Minibinder design against a Chytriomycetaceae thioredoxin domain-containing protein

Target sequence: MKVQRIADPSEFEATLASTLSAAAGRVFVVVFGTEEAATGESWCPDCVTSDPLIRKAVLTVKDSVLVEVPAGDRATYRDPKNFYRNHEQLKVTAVPTLYEFGKDGKVVKKLVESEITSASLAAFVQ

Starting binder: DIEEAARRFLRRLGRSVDERRLFDFVYVYFAMIYNSLLEERESGGENYRYARSRLFEYLIRRFPRLRRRIRRIFEEFIEEIIAAAEARRRAQ

Predicted structure:
């Protein structure tokens, strides 16, 4: 599993396109509440819980790429103008959200927040 | 075995292996480090450096009073993982 981080929304499209072009295998994207400097953990408790589960599942996929997408601090994420909430493909409604992207730059499937479990992740990476 | 290494790492920090989120975080990043070393065949690769830095930064931010202990123990386990990856490559 390779990891690509997209720290700034302005870089999302170019970085995702480059990642999809270069990837030998499947590409996964996780959108989550940004880590707080004081704790090193997301402000979102569900993101903290799901993070290691998501990584465990994607690690089982040969030549996979996990794209990390911090959606912003709590205020930035809750703003209705948030880039990821308004993104045509992502249309984020909750964090964490896990996506798989196809080579055509389109979402193949996703798991939203409480849908993310060890069982659903096992099916997702199948 | 990466899972056993993660258990030993938690015990060396004086933490319980029943701290599920901490254990899973350490385990996953140890596994990422190990797989990066196998895939890139070099300890200087981008994914190796990313995974190593993220785990270390997480630990020292989470446990700031343990910074010196974390650094010492972290370096020991990184060396163990490097040795395990080298041994695996030689067996292939």
């Amino acid at each position: 599993m390779k990891v690509q981080r997209i720290a700034d929304p302005s870089e999302f499209e170019a970085t995702l396109a480059s990642t999809l072009s270069a990837a030998a295998g499947r590409v996964f994207v996780v959108v989550f509440g940004t880590e707080e400097a004081a704790t090193g953990e997301s402000w979102c408790p569900d993101c903290v819980t799901s993070d290691p589960l998501i990584r465990k599942a994607v690690l089982t996929v040969k030549d996979s790429v996990l794209v990390e997408v911090p959606a912003g601090d709590r205020a930035t994420y809750r703003d209705p103008k948030n880039f990821y909430r308004n993104h045509e493909q992502l249309k984020v409604t909750a964090v964490p959200t896990l996506y798989e992207f196809g080579k055509d730059g389109k979402v193949v499937k996703k798991l939203v927040e409480s849908e993310i479990t060890s069982a659903s992740l096992a099916a997702f990476v199948q | 075995d990466i899972e056993e290494a993660a258990r030993r790492f938690l015990r060396r920090l004086g933490r319980s292996v029943d701290e599920r989120r901490l254990f899973d975080f350490v385990y996953v990043y140890f596994a990422m480090i190990y797989n990066s070393l196998l895939e890139e065949r070099e300890s200087g690769g981008e994914n190796y450096r990313y995974a190593r830095s993220r785990l270390f930064e997480y630990l020292i931010r989470r446990f700031p009073r343990l910074r010196r202990r974390i650094r010492r123990i972290f370096e020991e386990f990184i060396e163990e993982i490097i040795a395990a990856a080298e041994a695996r490559r030689r067996a292939q």

All structures and binding effects here are computational estimates, and none has been tested in the laboratory.

1. The binder's Asp24 touches the target's Pro52 and forms a salt bridge with Lys56, while its Tyr29 rests on and hydrogen-bonds to the target's Arg55. Does replacing both with Leu enhance binding? Result: No, predicted binding falls sharply, and the starting binder stays. The mutant has no reliably modelled position on the target. Losing polar contacts may matter, but neither replacement can be blamed individually.

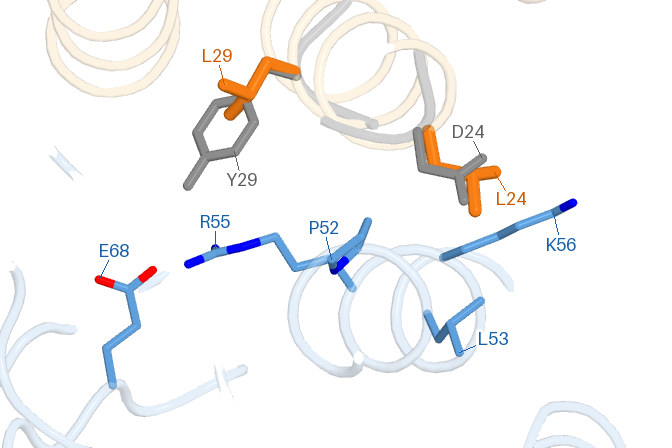
Asp24 to Leu and Tyr29 to Leu near the target's Pro52, Arg55 and Lys56, with old side chains gray, new ones orange and target residues blue. In every panel, a dashed line is a polar contact in that particular model; the text goes by what most predictions agree on, which may be fewer bonds.

2. The binder's Arg54 pairs with the target's Glu35, close to the like-charged Arg5. Does Arg54 to Lys strengthen the binder's hold? Result: No, predicted binding stays roughly where it was, and Arg54 remains. Lys keeps both relationships, suggesting that either positive side chain serves, although the binder's Asn47 loses a backbone hydrogen bond to target Val3.

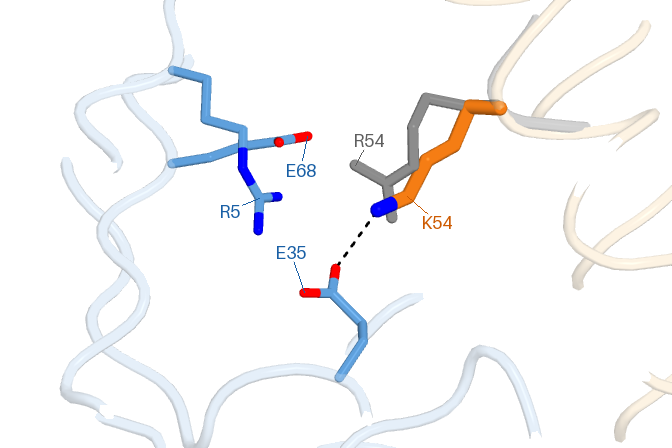
Arg54 to Lys, with the target's Arg5, Glu35 and Glu68.

3. The binder's Val28 sits against Pro52, Arg55 and Lys56 of a target helix. Is the Val28 to Met mutant a weaker or stronger partner? Result: Much weaker, the prediction suggests, so Val stays. No dependable bound arrangement emerges. Met is also hydrophobic but longer, and may not fit where the helices meet.

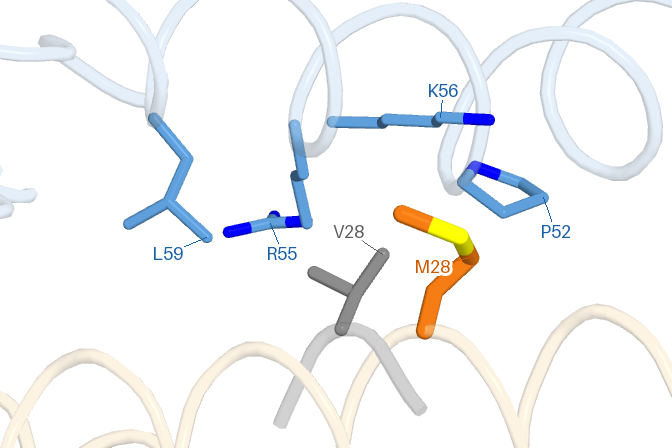
Val28 to Met, with the target's Pro52, Arg55, Lys56 and Leu59.

4. The binder's Arg54 and Arg62 form salt bridges with the target's Glu35 and Glu41, respectively. Does a mutant combining Arg54 to Glu and Arg62 to Asn at least match the best design so far? Result: No, it is predicted to fall far short and is dropped. Its placement is uncertain. Removing two positive charges and adding a negative one plausibly suits this acidic patch poorly, though the replacements' separate effects are unknown.

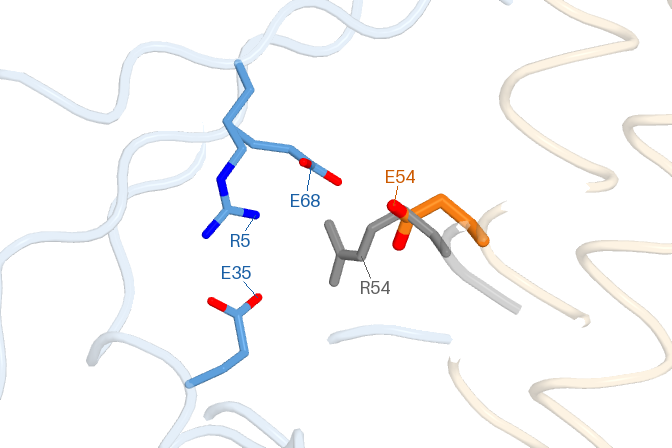
Arg54 to Glu, with the target's Arg5, Glu35 and Glu68.

5. How does Val28 to Arg, at the binder position touching the target's Pro52, Arg55 and Lys56, affect the bound state? Result: The modelled complex is greatly destabilised, and Val stays. Again, no trustworthy docking emerges. Arg would bring positive charge to a positive patch, but the similar outcome with Met points to length as a shared problem.

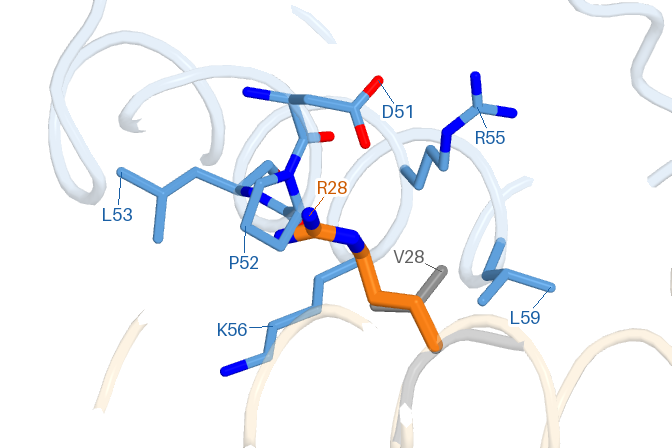
Val28 to Arg, overlaid on the earlier design's pose, with target residues including Pro52, Arg55 and Lys56.

6. The binder's Tyr58 lies against the target's Glu41 and hydrogen-bonds to it. Does Tyr58 to Asn enhance binding? Result: No, predicted binding is essentially unaltered, and the mutant is set aside. Asn only grazes target Gly40, and the binder's Asp24 loses its salt bridge. The binder's Arg62 now leans on Glu41, perhaps compensating.

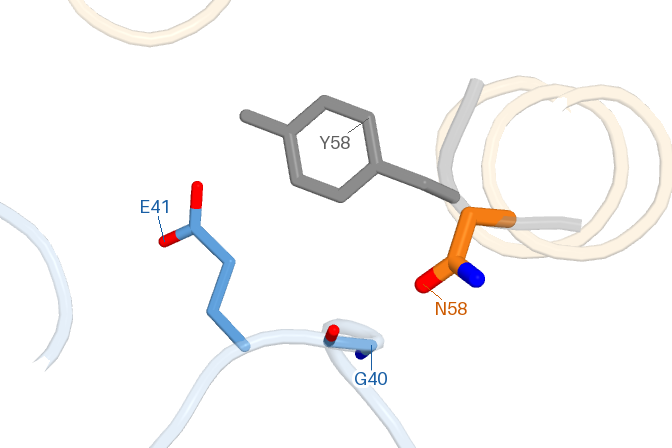
Tyr58 to Asn, with the target's Gly40 and Glu41.

7. Does Tyr58 to Trp, at the same binder position beside target Glu41, strengthen the hold? Result: Yes, predicted binding strengthens, making this the best design so far. Trp contacts Glu41 without a hydrogen bond, and its broader ring may cover this loop better. The gain comes despite the binder's Tyr29 losing its hydrogen bond to Arg55 and its Arg20 approaching the like-charged Lys56.

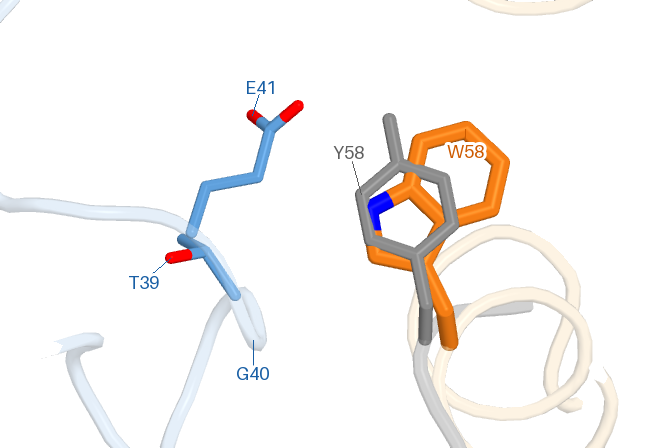
Tyr58 to Trp, with the target's Thr39, Gly40 and Glu41.

8. The binder's Met32 touches the target's Met1 and Leu59, while its Ile60 has no lasting target contact. Do Met32 to Glu and Ile60 to Thr together make a weaker or stronger partner? Result: Weaker, by prediction, and neither is kept. Glu retains Met1 and pairs with target Arg55 but loses Leu59; Thr stays out of contact. Lost hydrophobic packing is a possible cause, though this mutant cannot separate the replacements.

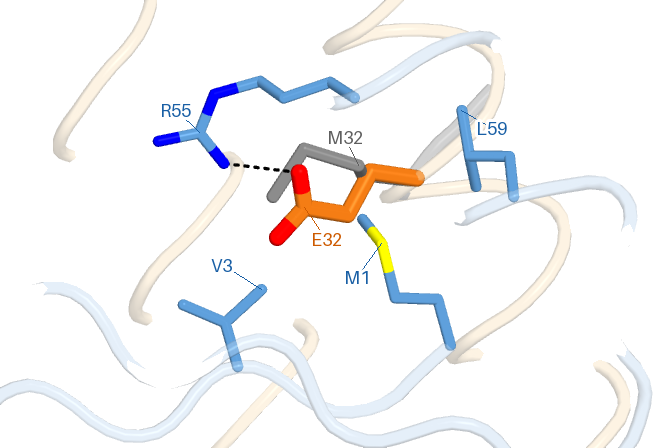
Met32 to Glu, with the target's Met1, Val3, Arg55 and Leu59.

9. The binder's Asp1 makes no stable target contact, and its Arg61 rests on target Gly40. With Asp1 to Asn and Arg61 to Lys, is the mutant at least as good as the best design so far? Result: Yes, it is predicted to surpass it, and both replacements carry forward. Asn1 remains unengaged, while Lys61 hydrogen-bonds to the backbone of target Ala37 and touches Thr39. That fit may help, as may fewer like-charge encounters elsewhere, but neither replacement is tested alone.

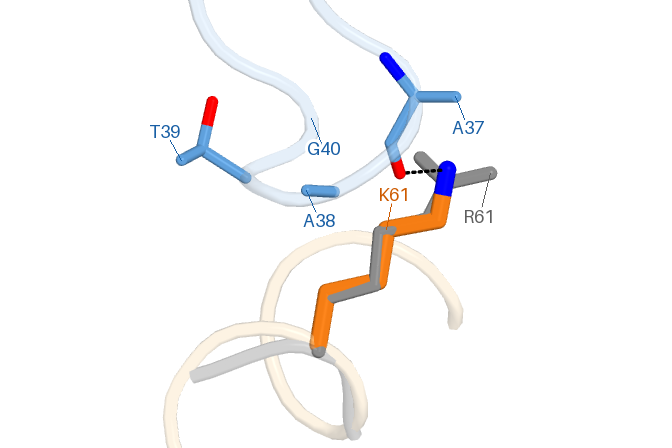
Arg61 to Lys, with the target's Ala37, Ala38, Thr39 and Gly40.

10. The binder's Tyr50 lies on the target's Val3 and Glu68, hydrogen-bonding to the latter. What does Tyr50 to Asp do to the bound state? Result: It is heavily destabilised in the model, so Tyr stays. Asp makes no persistent contact, and the binder's Tyr27, Val28 and Met32 each lose one. A short, negative side chain probably cannot replace Tyr's bond to the acidic Glu68.

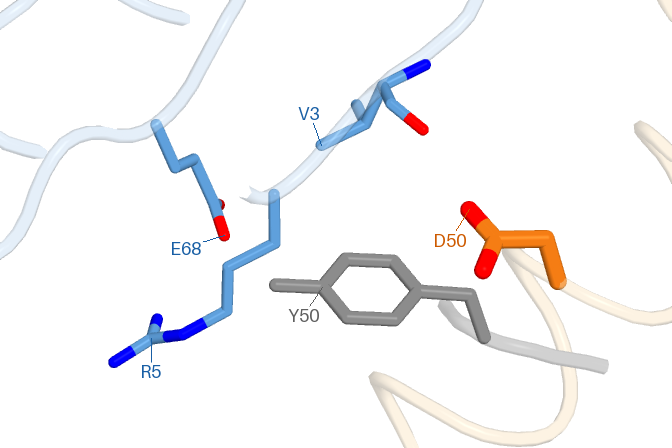
Tyr50 to Asp, with the target's Val3, Arg5 and Glu68.

11. The binder's Phe25 only brushes the target's Asp51. Does Phe25 to Lys enhance binding? Result: Yes, predicted binding improves greatly, and this becomes the best design so far. Lys forms a salt bridge with Asp51, and the binder's Tyr50 gains contact with target Arg5. A positive side chain likely suits this acidic neighbour better than a nonpolar ring.

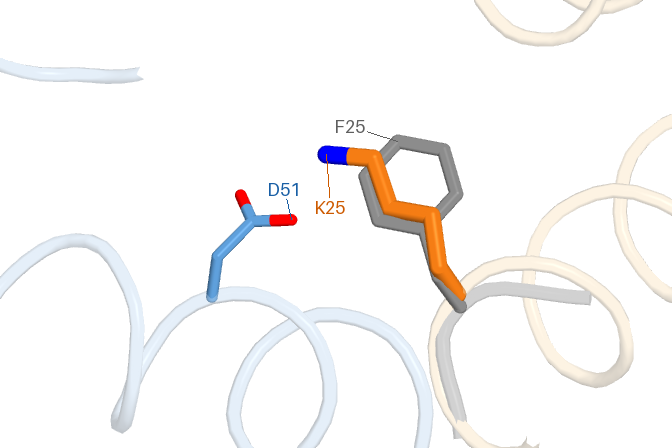
Phe25 to Lys, with the target's Asp51.

12. The binder's Met32 now touches the target's Met1, Arg55 and Leu59. Does Met32 to Glu alone strengthen the hold? Result: No, predicted binding gets weaker, and Met stays. Glu again pairs with Arg55 and loses Leu59. With the replacement isolated, hydrophobic packing appears to be worth more here than a salt bridge.

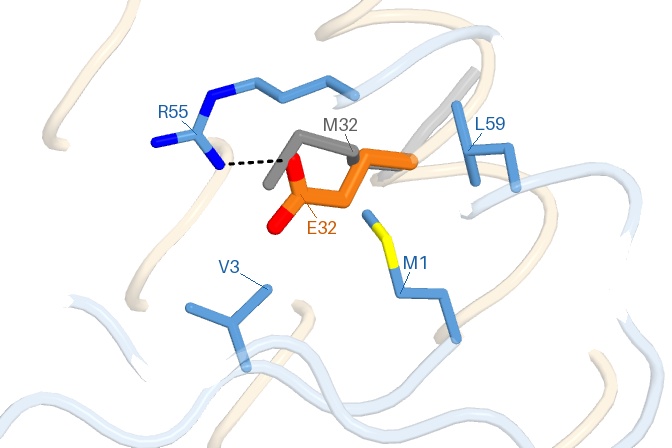
Met32 to Glu, with the target's Met1, Val3, Arg55 and Leu59.

13. Leu66, in a binder loop, has no sustained contact with the target. Is the Leu66 to Lys mutant a weaker or stronger partner? Result: Apparently neither, as modelled, and Leu remains. Lys also makes no contact, so its charge presumably finds nothing to engage.

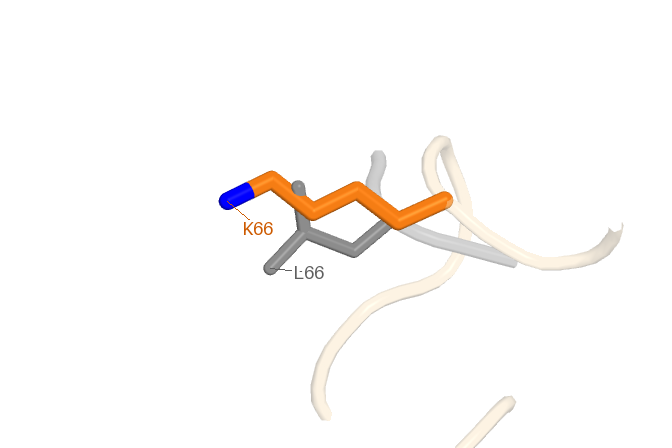
Leu66 to Lys, with no target residue close enough to draw.

14. The binder's Asp24 now touches only target Pro52. Does Asp24 to Leu at least equal the best design so far? Result: Yes, it roughly matches it in predicted binding, but is not adopted. Leu keeps the Pro52 contact. This casts suspicion on Tyr29 to Leu in the first mutant, without settling the matter, since Asp24 has a salt bridge to lose in that earlier design.

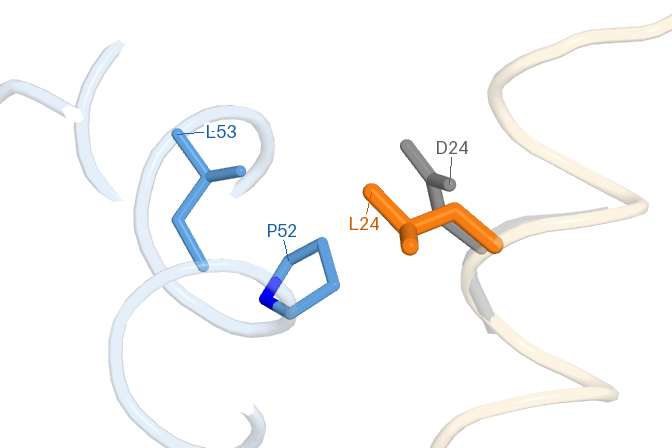
Asp24 to Leu, with the target's Pro52 and Leu53.

15. Val17, another binder loop residue, makes no regular target contact. How does Val17 to Thr affect the bound state? Result: The computed bound state is about as stable as before, and Val stays. Thr is similar in shape and also out of contact, which probably explains the tolerance.

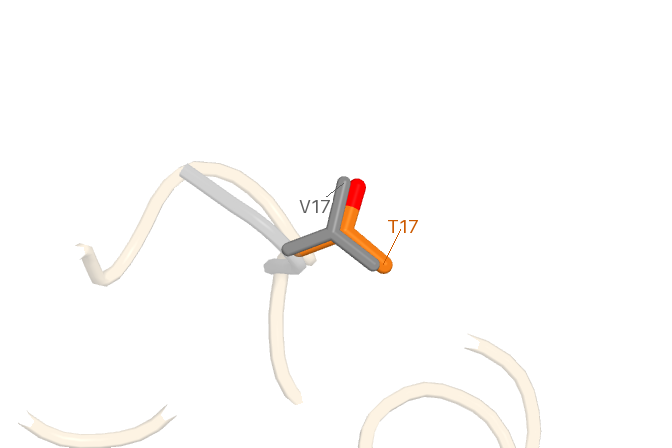
Val17 to Thr, with no target residue nearby to show.

16. The binder's Tyr50 touches the target's Val3, Arg5 and Glu68, with a hydrogen bond to Glu68. Does Tyr50 to Phe enhance binding? Result: No, predicted binding drops steeply, and Tyr is retained. Phe keeps only Val3, while the binder's Arg54 switches from Glu35 to Glu68 and nears the like-charged Arg55. Since Phe lacks only the hydroxyl, that group appears to anchor this region.

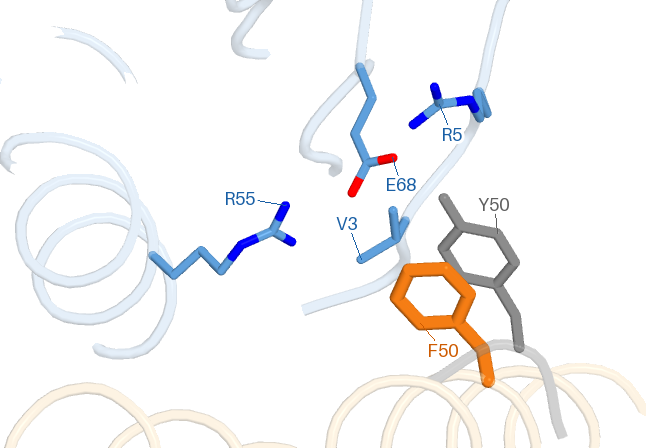
Tyr50 to Phe, with the target's Val3, Arg5, Arg55 and Glu68.

17. The binder's Lys25 forms a salt bridge with target Asp51. Does Lys25 to Arg strengthen the hold? Result: No, predicted binding hardly moves, and Lys stays. Arg only skims Asp51, so the benefit over Phe may come from nearby positive charge or greater polarity more than from one precise salt bridge.

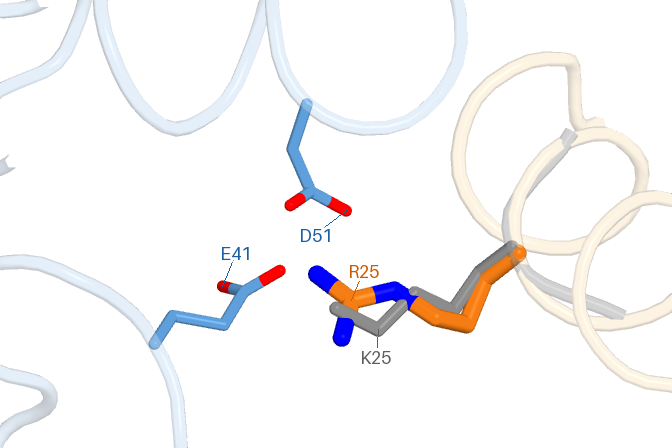
Lys25 to Arg, with the target's Glu41 and Asp51.

18. The binder's helical Ser53 has no consistent target contact. Is the Ser53 to Gln mutant a weaker or stronger partner? Result: Neither, according to the prediction, and Ser remains. The longer Gln still does not engage the target, which likely accounts for the similar outcome.

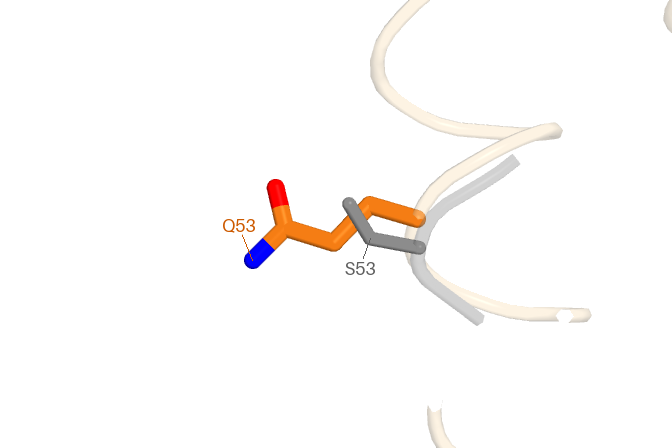
Ser53 to Gln, with no target residue within drawing range.

The best design overall is mutant 11, carrying Asp1 to Asn, Phe25 to Lys, Tyr58 to Trp and Arg61 to Lys. Its interface is modelled with confidence, and it is predicted to bind far better than the starting binder.

Final binder: NIEEAARRFLRRLGRSVDERRLFDKVYVYFAMIYNSLLEERESGGENYRYARSRLFEWLIKRFPRLRRRIRRIFEEFIEEIIAAAEARRRAQ

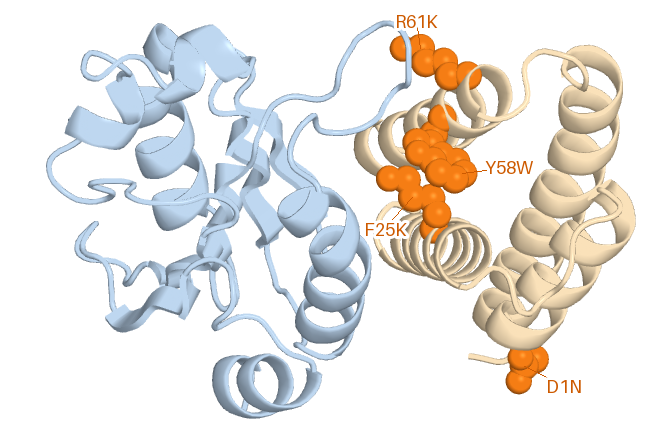
The final complex, with the target pale blue, the binder pale orange and side chains that differ from the start as orange spheres.

Along the target's helix, the predictions favor a compact Val at binder position 28 against Pro52 and Arg55, hydrophobic Met at 32 reaching Met1 and Leu59, and Lys or Arg at 25 near Asp51. On the target's strands they favor Tyr at binder position 50, with its ring on Val3 and its hydroxyl bonded to Glu68. Along the target's loop they favor Trp at binder position 58 against Glu41 and, less certainly, a positive residue at 54 near Glu35 and Lys at 61 beside Ala37. Binder positions 17, 24, 53 and 66 tolerate the replacements tried without gaining from them.

The models argue against long side chains at binder position 28, Glu at 32 even with its salt bridge, and losing the Tyr hydroxyl at 50. They also disfavor placing Leu at both 24 and 29, or stripping positive charge from 54 and 62 together.